Researcher: One tyrosine stands out at this site, on a target helix beside a methionine and several leucines. The target is an HTH merR-type domain-containing protein from an unclassified Sphingomonas, or possibly one domain of it.

Target sequence: MTNDHHSRSDIVRLAKVENDVLTVWLRQGLIRPIDAGVGRGKSLRFDPYQVRVARVLADGRSVGLNLDALRAIAEAIQTAIQTFSKADVHPRLLSSIIEEIEAPGHFQDNLASIRRLATKHPSDELTDLLEMYEQDGFEEAVKKAAAIFSAKDLEHLWLCVQLFGAEGYLMAYWDIYNGLWKVERHPTLDGSRLPSAACILLDLSPLSDLPE

Starting minibinder, 93 residues: MEERLERIAEIILEQYPEYYKERFMVLMLIAAIRAGKASGGMDEEDIEDVVEVMVGLLMPLSREDYERALRRVEEIDPEIARRIAELYEERRR

Predicted complex (target, then binder):
Amino acid sequence: MTNDHHSRSDIVRLAKVENDVLTVWLRQGLIRPIDAGVGRGKSLRFDPYQVRVARVLADGRSVGLNLDALRAIAEAIQTAIQTFSKADVHPRLLSSIIEEIEAPGHFQDNLASIRRLATKHPSDELTDLLEMYEQDGFEEAVKKAAAIFSAKDLEHLWLCVQLFGAEGYLMAYWDIYNGLWKVERHPTLDGSRLPSAACILLDLSPLSDLPE
Amino acid sequence: MEERLERIAEIILEQYPEYYKERFMVLMLIAAIRAGKASGGMDEEDIEDVVEVMVGLLMPLSREDYERALRRVEEIDPEIARRIAELYEERRR
Repeated sequence: MTNDHHSRSDIVRLAKVENDVLTVWLRQGLIRPIDAGVGRGKSLRFDPYQVRVARVLADGRSVGLNLDALRAIAEAIQTAIQTFSKADVHPRLLSSIIEEIEAPGHFQDNLASIRRLATKHPSDELTDLLEMYEQDGFEEAVKKAAAIFSAKDLEHLWLCVQLFGAEGYLMAYWDIYNGLWKVERHPTLDGSRLPSAACILLDLSPLSDLPE
Repeated sequence: MEERLERIAEIILEQYPEYYKERFMVLMLIAAIRAGKASGGMDEEDIEDVVEVMVGLLMPLSREDYERALRRVEEIDPEIARRIAELYEERRR
């Protein structure tokens, strides 16, 4: 999963951003190459997370967001990615990790229920599936990853769920009280009051077109 | 009853792409429901275990996706949907 590295030209093509614009974003630290490749050789390499960052920034730029707004968006996304990256696991585990943080032991309870059913109603199919599940080490990986985080990391992890699931929205607005751009995660547009009279909503669904 | 439970599990299965571990748990649940049907049927204790697994598999979903799935479950079996909703809200605390 972490072996899918992209070139600079891949970012231009996939994120639909002009090369000159990408140069500015790299200089400003909005898009971050893989450390192992920086300063060695001539070509930068990027993980799939950075393609997603670039795509969101390109969409924001296309509706007129300035560099300061794009920096706020990039900081929000990069912080979430860095938080999740501490676990060094595939994003497919994100939802399970969040649940383990919110309700520790939930997966063990589910497995216990399945095992009770398997004992009472034996079948080869279920037995085979249970053996495969345990050999994968899924529950151990989720528990290990969840232990790295605390409840205050949950907003960052949920943002990663949205980024990799290509769901929901990011909202950007000018916080006149603090004189800065604010970026908020929004899973839906359910009619909640907006934090400002003017907000920009960035739909994350186009990220579904990007490679994993 | 088992047929309805299997249909509900299939709704949950649709929420998880291939290679997700939650999808694997749903496949185990479906297998368990089929085994219960084949062995002469599931009793109330079995059904409660099935519902508990269903709730656990709905917890990782967004609130919006959960509510959409629950509405589809209601169309199949309103009592199971009510029980799912009760346990889901209890676990959210």

How do the two meet?

Modeller: That tyrosine is Tyr133. The binder's second helix lies against it and its hydrophobic neighbours, while the third runs past the target's Asn110, Ser113 and Leu117. All structures and binding outcomes here come from computation, not measurement.

Researcher: Start with F24K. The binder's Phe24, in the second helix, rests on the target's Leu129, Met132 and Tyr133.

Modeller: Computed binding is about the same, so the starting sequence remains the working design. Lysine keeps the Tyr133 contact and forms a salt bridge with the target's Asp136, which may offset the lost packing.

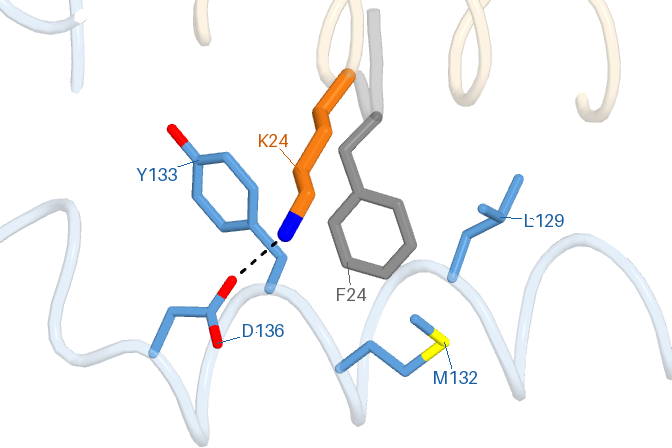
F24K beside target Leu129, Met132, Tyr133 and Asp136, with the old side chain gray, the new one orange and the target's residues blue. These views use one predicted model apiece and draw its polar contacts as dashes; the text goes by what most predictions agree on, which may be fewer bonds.

Researcher: What about L57V, in the third helix? Leu57 only grazes the target's Asn110.

Modeller: The prediction hardly moves, and Leu57 stays. Valine grazes Asn110 too, so there was probably little to lose.

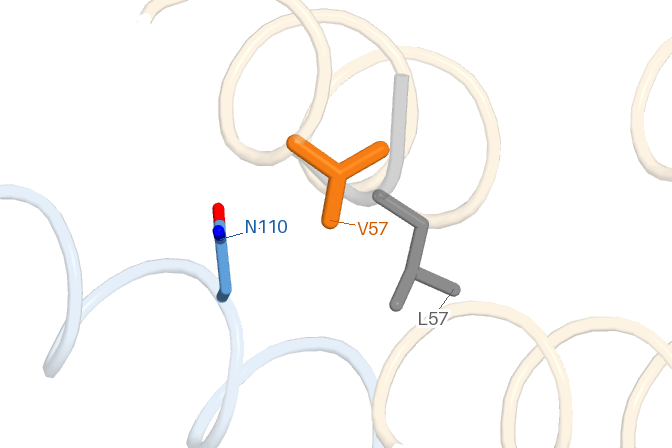
L57V near the target's Asn110.

Researcher: Next is Y19D/A35R. Tyr19, in the loop before the second helix, brushes the target's Arg92. Ala35, in that helix, touches the target's His121.

Modeller: This pair is predicted to bind more weakly and is dropped. Arg35 reaches the target's His121, Pro122 and Ser123 and hydrogen-bonds to the Pro122 backbone, but Asp19 has no steady partner. The binder's Arg91 also loses its hydrogen bond to His106. Either mutation could be responsible.

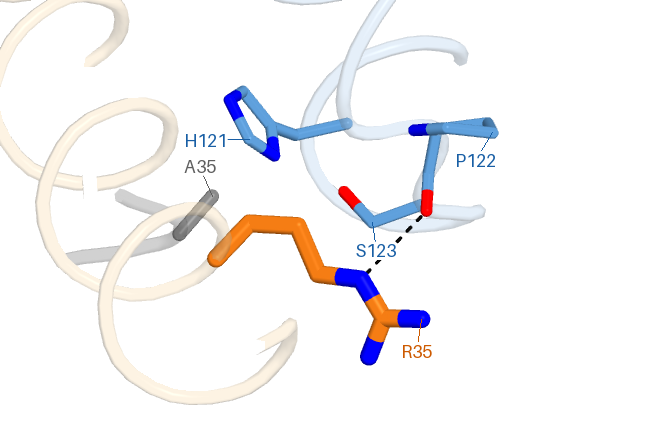
A35R with the target's His121, Pro122 and Ser123.

Researcher: And V53L? Val53, in the third helix, sits against the target's Asn110 and Ile114.

Modeller: It makes no real difference to computed binding, so valine stays. Leucine also reaches the target's Ser113, but a small polar residue probably offers little hydrophobic surface to bury.

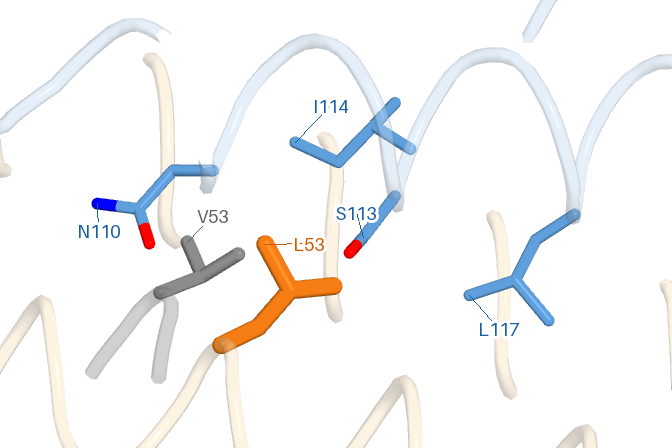
V53L among the target's Asn110, Ser113, Ile114 and Leu117.

Researcher: Now P17E/E18F/Y20W/D49N. Loop residues Pro17 and Glu18 have no steady partners, and Tyr20, in the second helix, leans on the target's Arg92. Asp49, in the third, touches the target's Ser113 and Leu117 and forms a salt bridge with Arg116.

Modeller: Computed binding goes up, and this becomes the working design. Phe18 lies against the target's Pro91, Arg92 and Phe164, and Trp20 against His90, Arg92 and Phe138. The backbones of Glu17, Phe18 and Trp20 hydrogen-bond to Arg92. Asn49 keeps the old packing, with a hydrogen bond to Arg116 replacing the salt bridge. Broad rings covering this patch, with the backbone held beside them, could explain the gain, though no mutation is isolated.

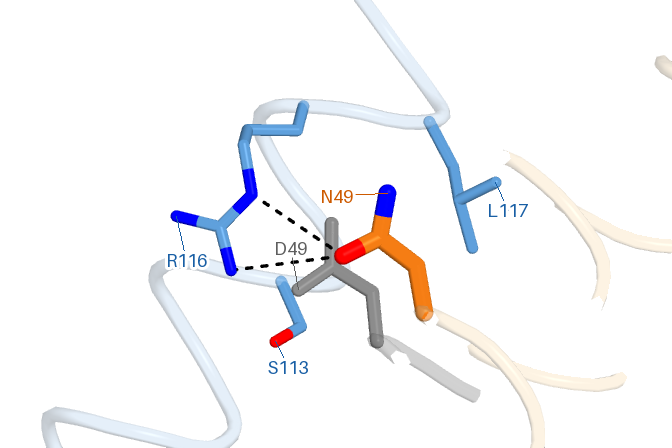
D49N beside the target's Ser113, Arg116 and Leu117.

Researcher: What of E17D/R34L/A35L/M42L? Glu17 has that backbone bond to Arg92, Arg34 in the second helix pairs with the target's Glu125, and Ala35 touches His121. Met42, in a loop, skims Leu117.

Modeller: The variant is predicted to bind far more weakly and is discarded. No reliable pose emerges, so its contacts are unknown. Leucine cannot keep the Glu125 salt bridge and might crowd His121 at position 35, but those are only possibilities.

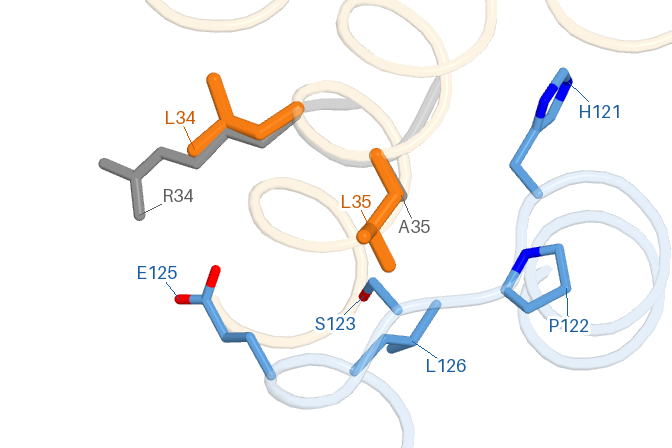
R34L and A35L laid onto the earlier design's pose, near target His121, Pro122, Ser123, Glu125 and Leu126.

Researcher: Then E22R/V50R. Glu22, in the second helix, hydrogen-bonds to the target's Ser95 and Ser96, close to the like-charged Glu99. Val50, in the third, brushes Leu117.

Modeller: Computed binding goes down sharply, and neither is kept. Again the placement is too uncertain to read. Arginine might seem a match for Glu99, but it cannot accept hydrogen bonds from the serines as a carboxylate can. A long, charged side chain at position 50 may also fit poorly.

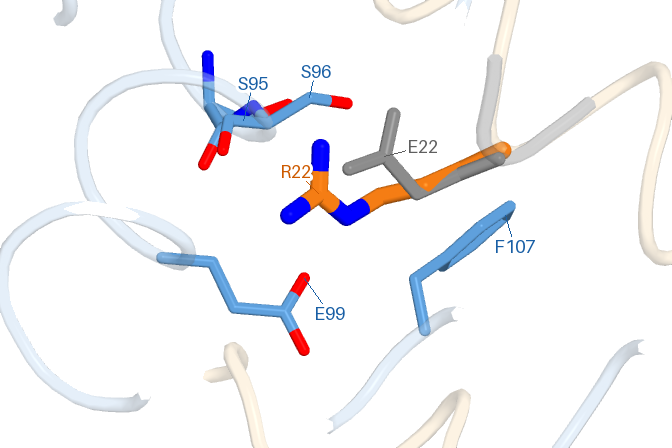
E22R laid onto the earlier design's pose, near target Ser95, Ser96, Glu99 and Phe107.

Researcher: How does A31P fare? Ala31, in the second helix, nestles against the target's Glu125 and Leu126.

Modeller: It is predicted to bind more weakly, so alanine remains. Proline touches only Glu125, and the binder's Arg34 loses its salt bridge to that residue. Proline lacks the amide hydrogen that a helix uses, so it probably distorts this stretch.

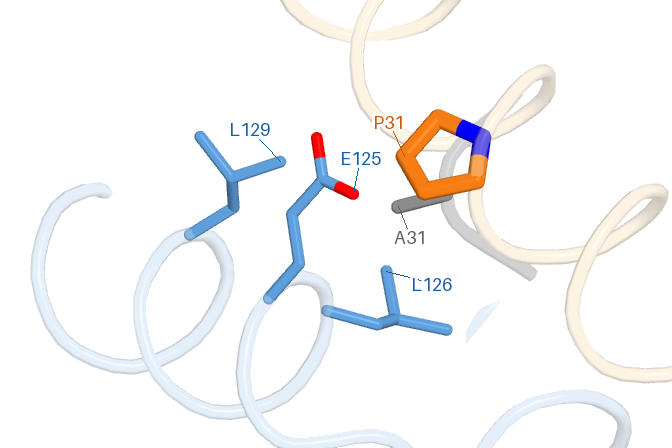
A31P beside the target's Glu125, Leu126 and Leu129.

Researcher: Consider W20Y/F24L/P60G/A81G. Trp20 covers the target's His90, Arg92 and Phe138, and Phe24 covers Leu129, Met132, Tyr133 and Phe138. Pro60, in the third helix, skims Glu99, while Ala81, in the fifth, has no steady target contact.

Modeller: Predicted binding holds level, and the working design stands. Tyr20 touches the target's Arg92 and Leu93, Leu24 keeps Met132 and Tyr133, and neither glycine has a steady partner. The binder's Phe18 lets go of Pro91 and Arg92, but its Lys21 gains contacts with Leu93, Asp136 and the Tyr133 backbone, perhaps compensating.

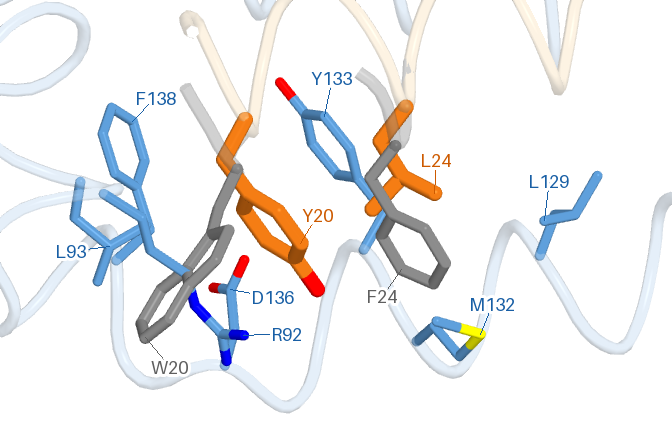
W20Y and F24L with target Arg92, Leu93, Leu129, Met132, Tyr133, Asp136 and Phe138.

Researcher: What happens with F18D/G56N? Phe18 lies on the target's Pro91, Arg92 and Phe164. Gly56, in the third helix, lightly touches His106 and Asn110.

Modeller: There is a large drop in computed binding, and both are set aside. Asn56 packs against His106 and Asn110 and hydrogen-bonds to the latter. Asp18, however, has no steady contact, and the binder's Tyr19 and Trp20 lose contacts too. A short, charged group is a poor substitute for a ring on proline and phenylalanine, which is the likely cause, although Asn56 could contribute.

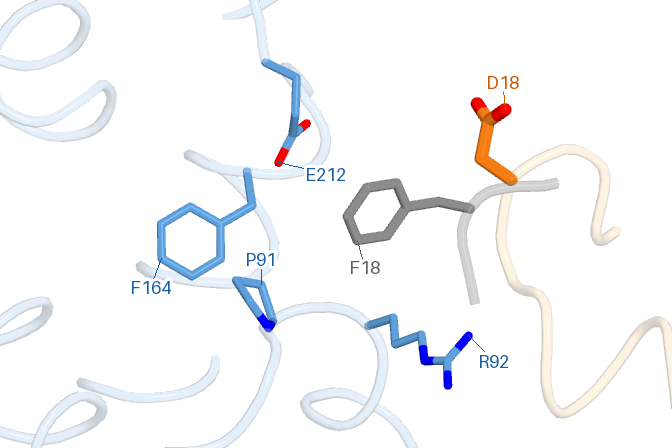
F18D near the target's Pro91, Arg92, Phe164 and Glu212.

Researcher: E52N/P60L changes the third helix. Glu52 hydrogen-bonds to the target's Ser113 and forms a salt bridge with Arg116, and Pro60 skims Glu99.

Modeller: This one is predicted to bind more tightly and takes over as the working design. Asn52 only brushes Asn110 and Ser113, while Leu60 packs against Glu99. Farther off, the binder's Phe18 gains the target's Gly165, Tyr19 hydrogen-bonds to Glu167, and Trp20 reaches Leu93. The binder may settle better overall, even without that salt bridge, but the two mutations' shares are unknown.

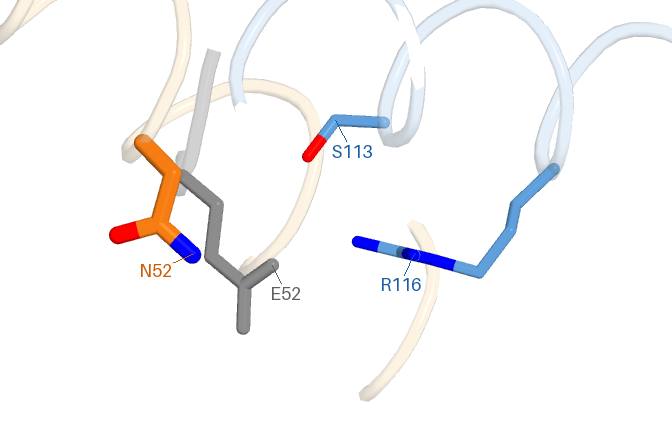
E52N beside the target's Ser113 and Arg116.

Researcher: And E45V, in the same helix? Glu45 makes only glancing contact with the target's Lys120.

Modeller: Computed binding goes down, so glutamate stays. Valine has no steady partner, and the distant Tyr19 bond to Glu167 and Trp20 backbone bond to Arg92 disappear. Acidic residues near Lys120 may help position the binder, and valine is also a poorer helix former.

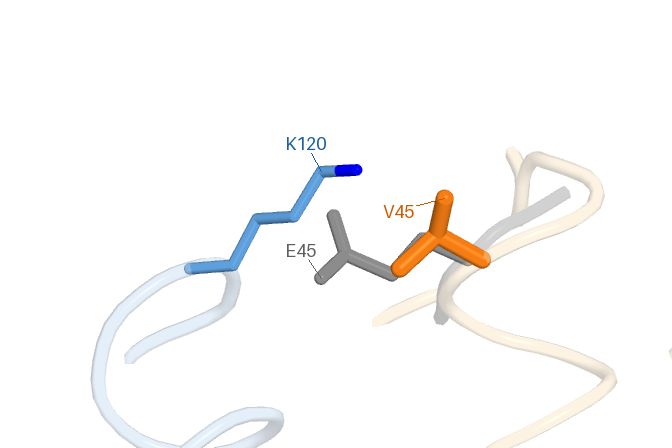
E45V near the target's Lys120.

Researcher: What about V53I, where valine still meets the target's Asn110 and Ile114?

Modeller: Predicted binding is essentially unchanged, and Val53 remains. Isoleucine adds Ser113, as leucine did, while the binder's Asn49 loses its contacts with Ser113 and Arg116. The spot seems to tolerate extra bulk without rewarding it.

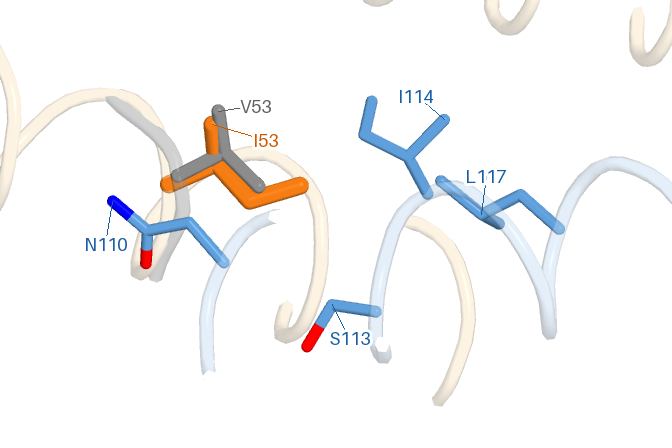
V53I among the target's Asn110, Ser113, Ile114 and Leu117.

Researcher: Next comes K21Y/I84V. Lys21, in the second helix, lies among the target's Ser96, Phe107, Tyr133, Phe138 and Val142. Ile84, in the fifth, has no steady target contact.

Modeller: The pair is predicted to bind more weakly and is not carried forward. Tyr21 keeps those partners except Val142, and Val84 stays clear of the target. The binder's Trp20 loses Phe138 and its Tyr19 loses Arg92. A rigid ring may disturb its neighbours here, or the smaller valine may alter the binder's own packing.

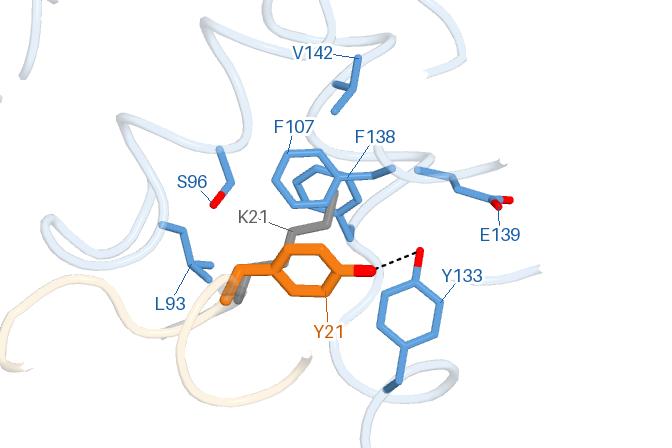
K21Y among target Leu93, Ser96, Phe107, Tyr133, Phe138, Glu139 and Val142.

Researcher: Take E17A/E22D/F24A/R63Q. Glu17's backbone bonds to the target's Arg92, and Glu22 bonds to Ser95 and Ser96, including the Ser96 backbone. Phe24 covers the Tyr133 patch, and Arg63, in the fourth helix, has no steady target partner.

Modeller: Computed binding falls, leaving the working design as it is. Ala17 and Gln63 make no steady contact. The shorter Asp22 keeps both serines but misses the backbone, and Ala24 retains only Tyr133. These losses may add up, and none can be singled out.

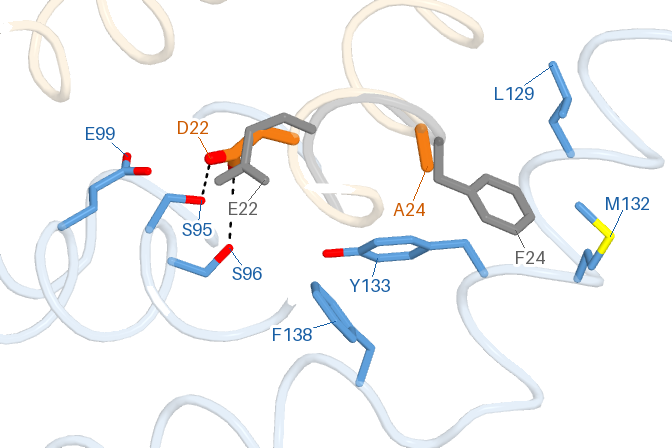
E22D and F24A with target Ser95, Ser96, Glu99, Leu129, Met132, Tyr133 and Phe138.

Researcher: How about E22K/L29F/L60I/R91Y? Glu22 holds the same serines, Leu29 in the second helix meets the target's Ile114, and Leu60 meets Glu99. Arg91, in the fifth helix, hydrogen-bonds to His106.

Modeller: It is predicted to bind more weakly and is passed over. The binder shifts, and its Phe18 comes off Pro91 and Arg92. Lys22 has no steady partner, Phe29 only grazes Ile114, Ile60 keeps Glu99, and Tyr91 rests on His106. Losing the serine bonds is a plausible cause, though every replacement of Glu22 came with other mutations.

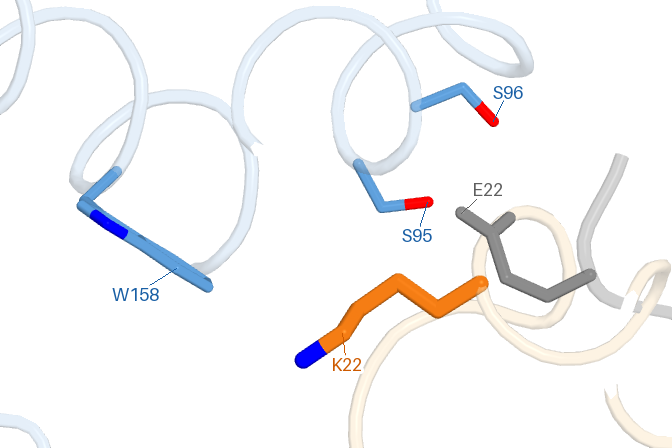
E22K near the target's Ser95, Ser96 and Trp158.

Researcher: And K21M? Lys21 still sits among the target's Ser96, Phe107, Tyr133, Phe138 and Val142.

Modeller: Computed binding goes up, and the mutation joins the working design. Methionine keeps the serine and the aromatic partners, trading Val142 for Glu139. It is flexible like lysine but uncharged, so it probably fits among the rings without the cost of burying a charge or the stiffness of tyrosine.

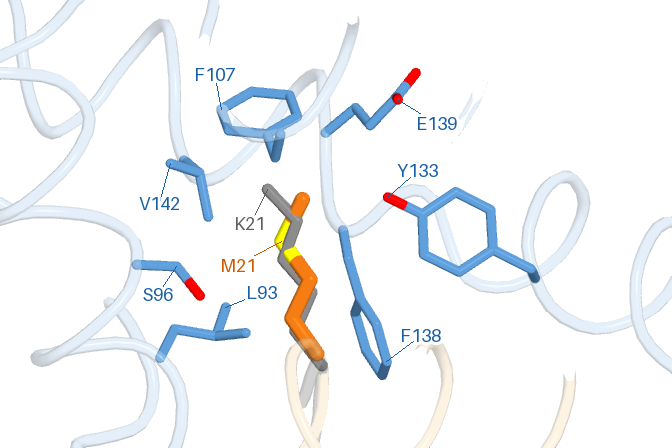
K21M among target Leu93, Ser96, Phe107, Tyr133, Phe138, Glu139 and Val142.

Researcher: Which design comes out best overall?

Modeller: The one carrying P17E/E18F/Y20W/K21M/D49N/E52N/P60L. It is predicted to bind far more tightly than the start, with a confidently modelled interface.

Final sequence: MEERLERIAEIILEQYEFYWMERFMVLMLIAAIRAGKASGGMDEEDIENVVNVMVGLLMLLSREDYERALRRVEEIDPEIARRIAELYEERRR

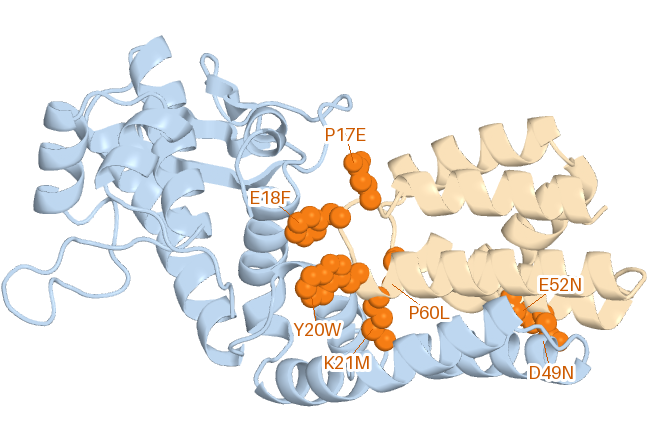
The final complex, with the target pale blue, the binder pale orange and side chains that differ from the start as orange spheres.

Researcher: So what does this target want from a binder?

Modeller: The predictions favor aromatic rings at binder positions 18 and 20, around the target's Arg92 and Phe164, with backbone hydrogen bonds to Arg92. Position 21 suits a flexible, uncharged side chain among Phe107, Tyr133 and Phe138, the one gain traced to a single mutation. Glutamate at 22 suits Ser95 and Ser96.

Further along, the favored design keeps the binder's Phe24 and Met28 on the Tyr133 patch, Ala31 against Leu126, and Arg34 paired with Glu125. Its Asp43, Glu45 and Asp46 meet the target's Lys120, and Leu60 rests on Glu99. Positions 24, 53 and 57 tolerate some change, and the salt bridges to Arg116 appear dispensable.

The predictions argue against proline at 31 and valine at 45. Less certainly, since they came with other mutations, they disfavor aspartate at 18 or 19, tyrosine at 21 and a positive charge at 22.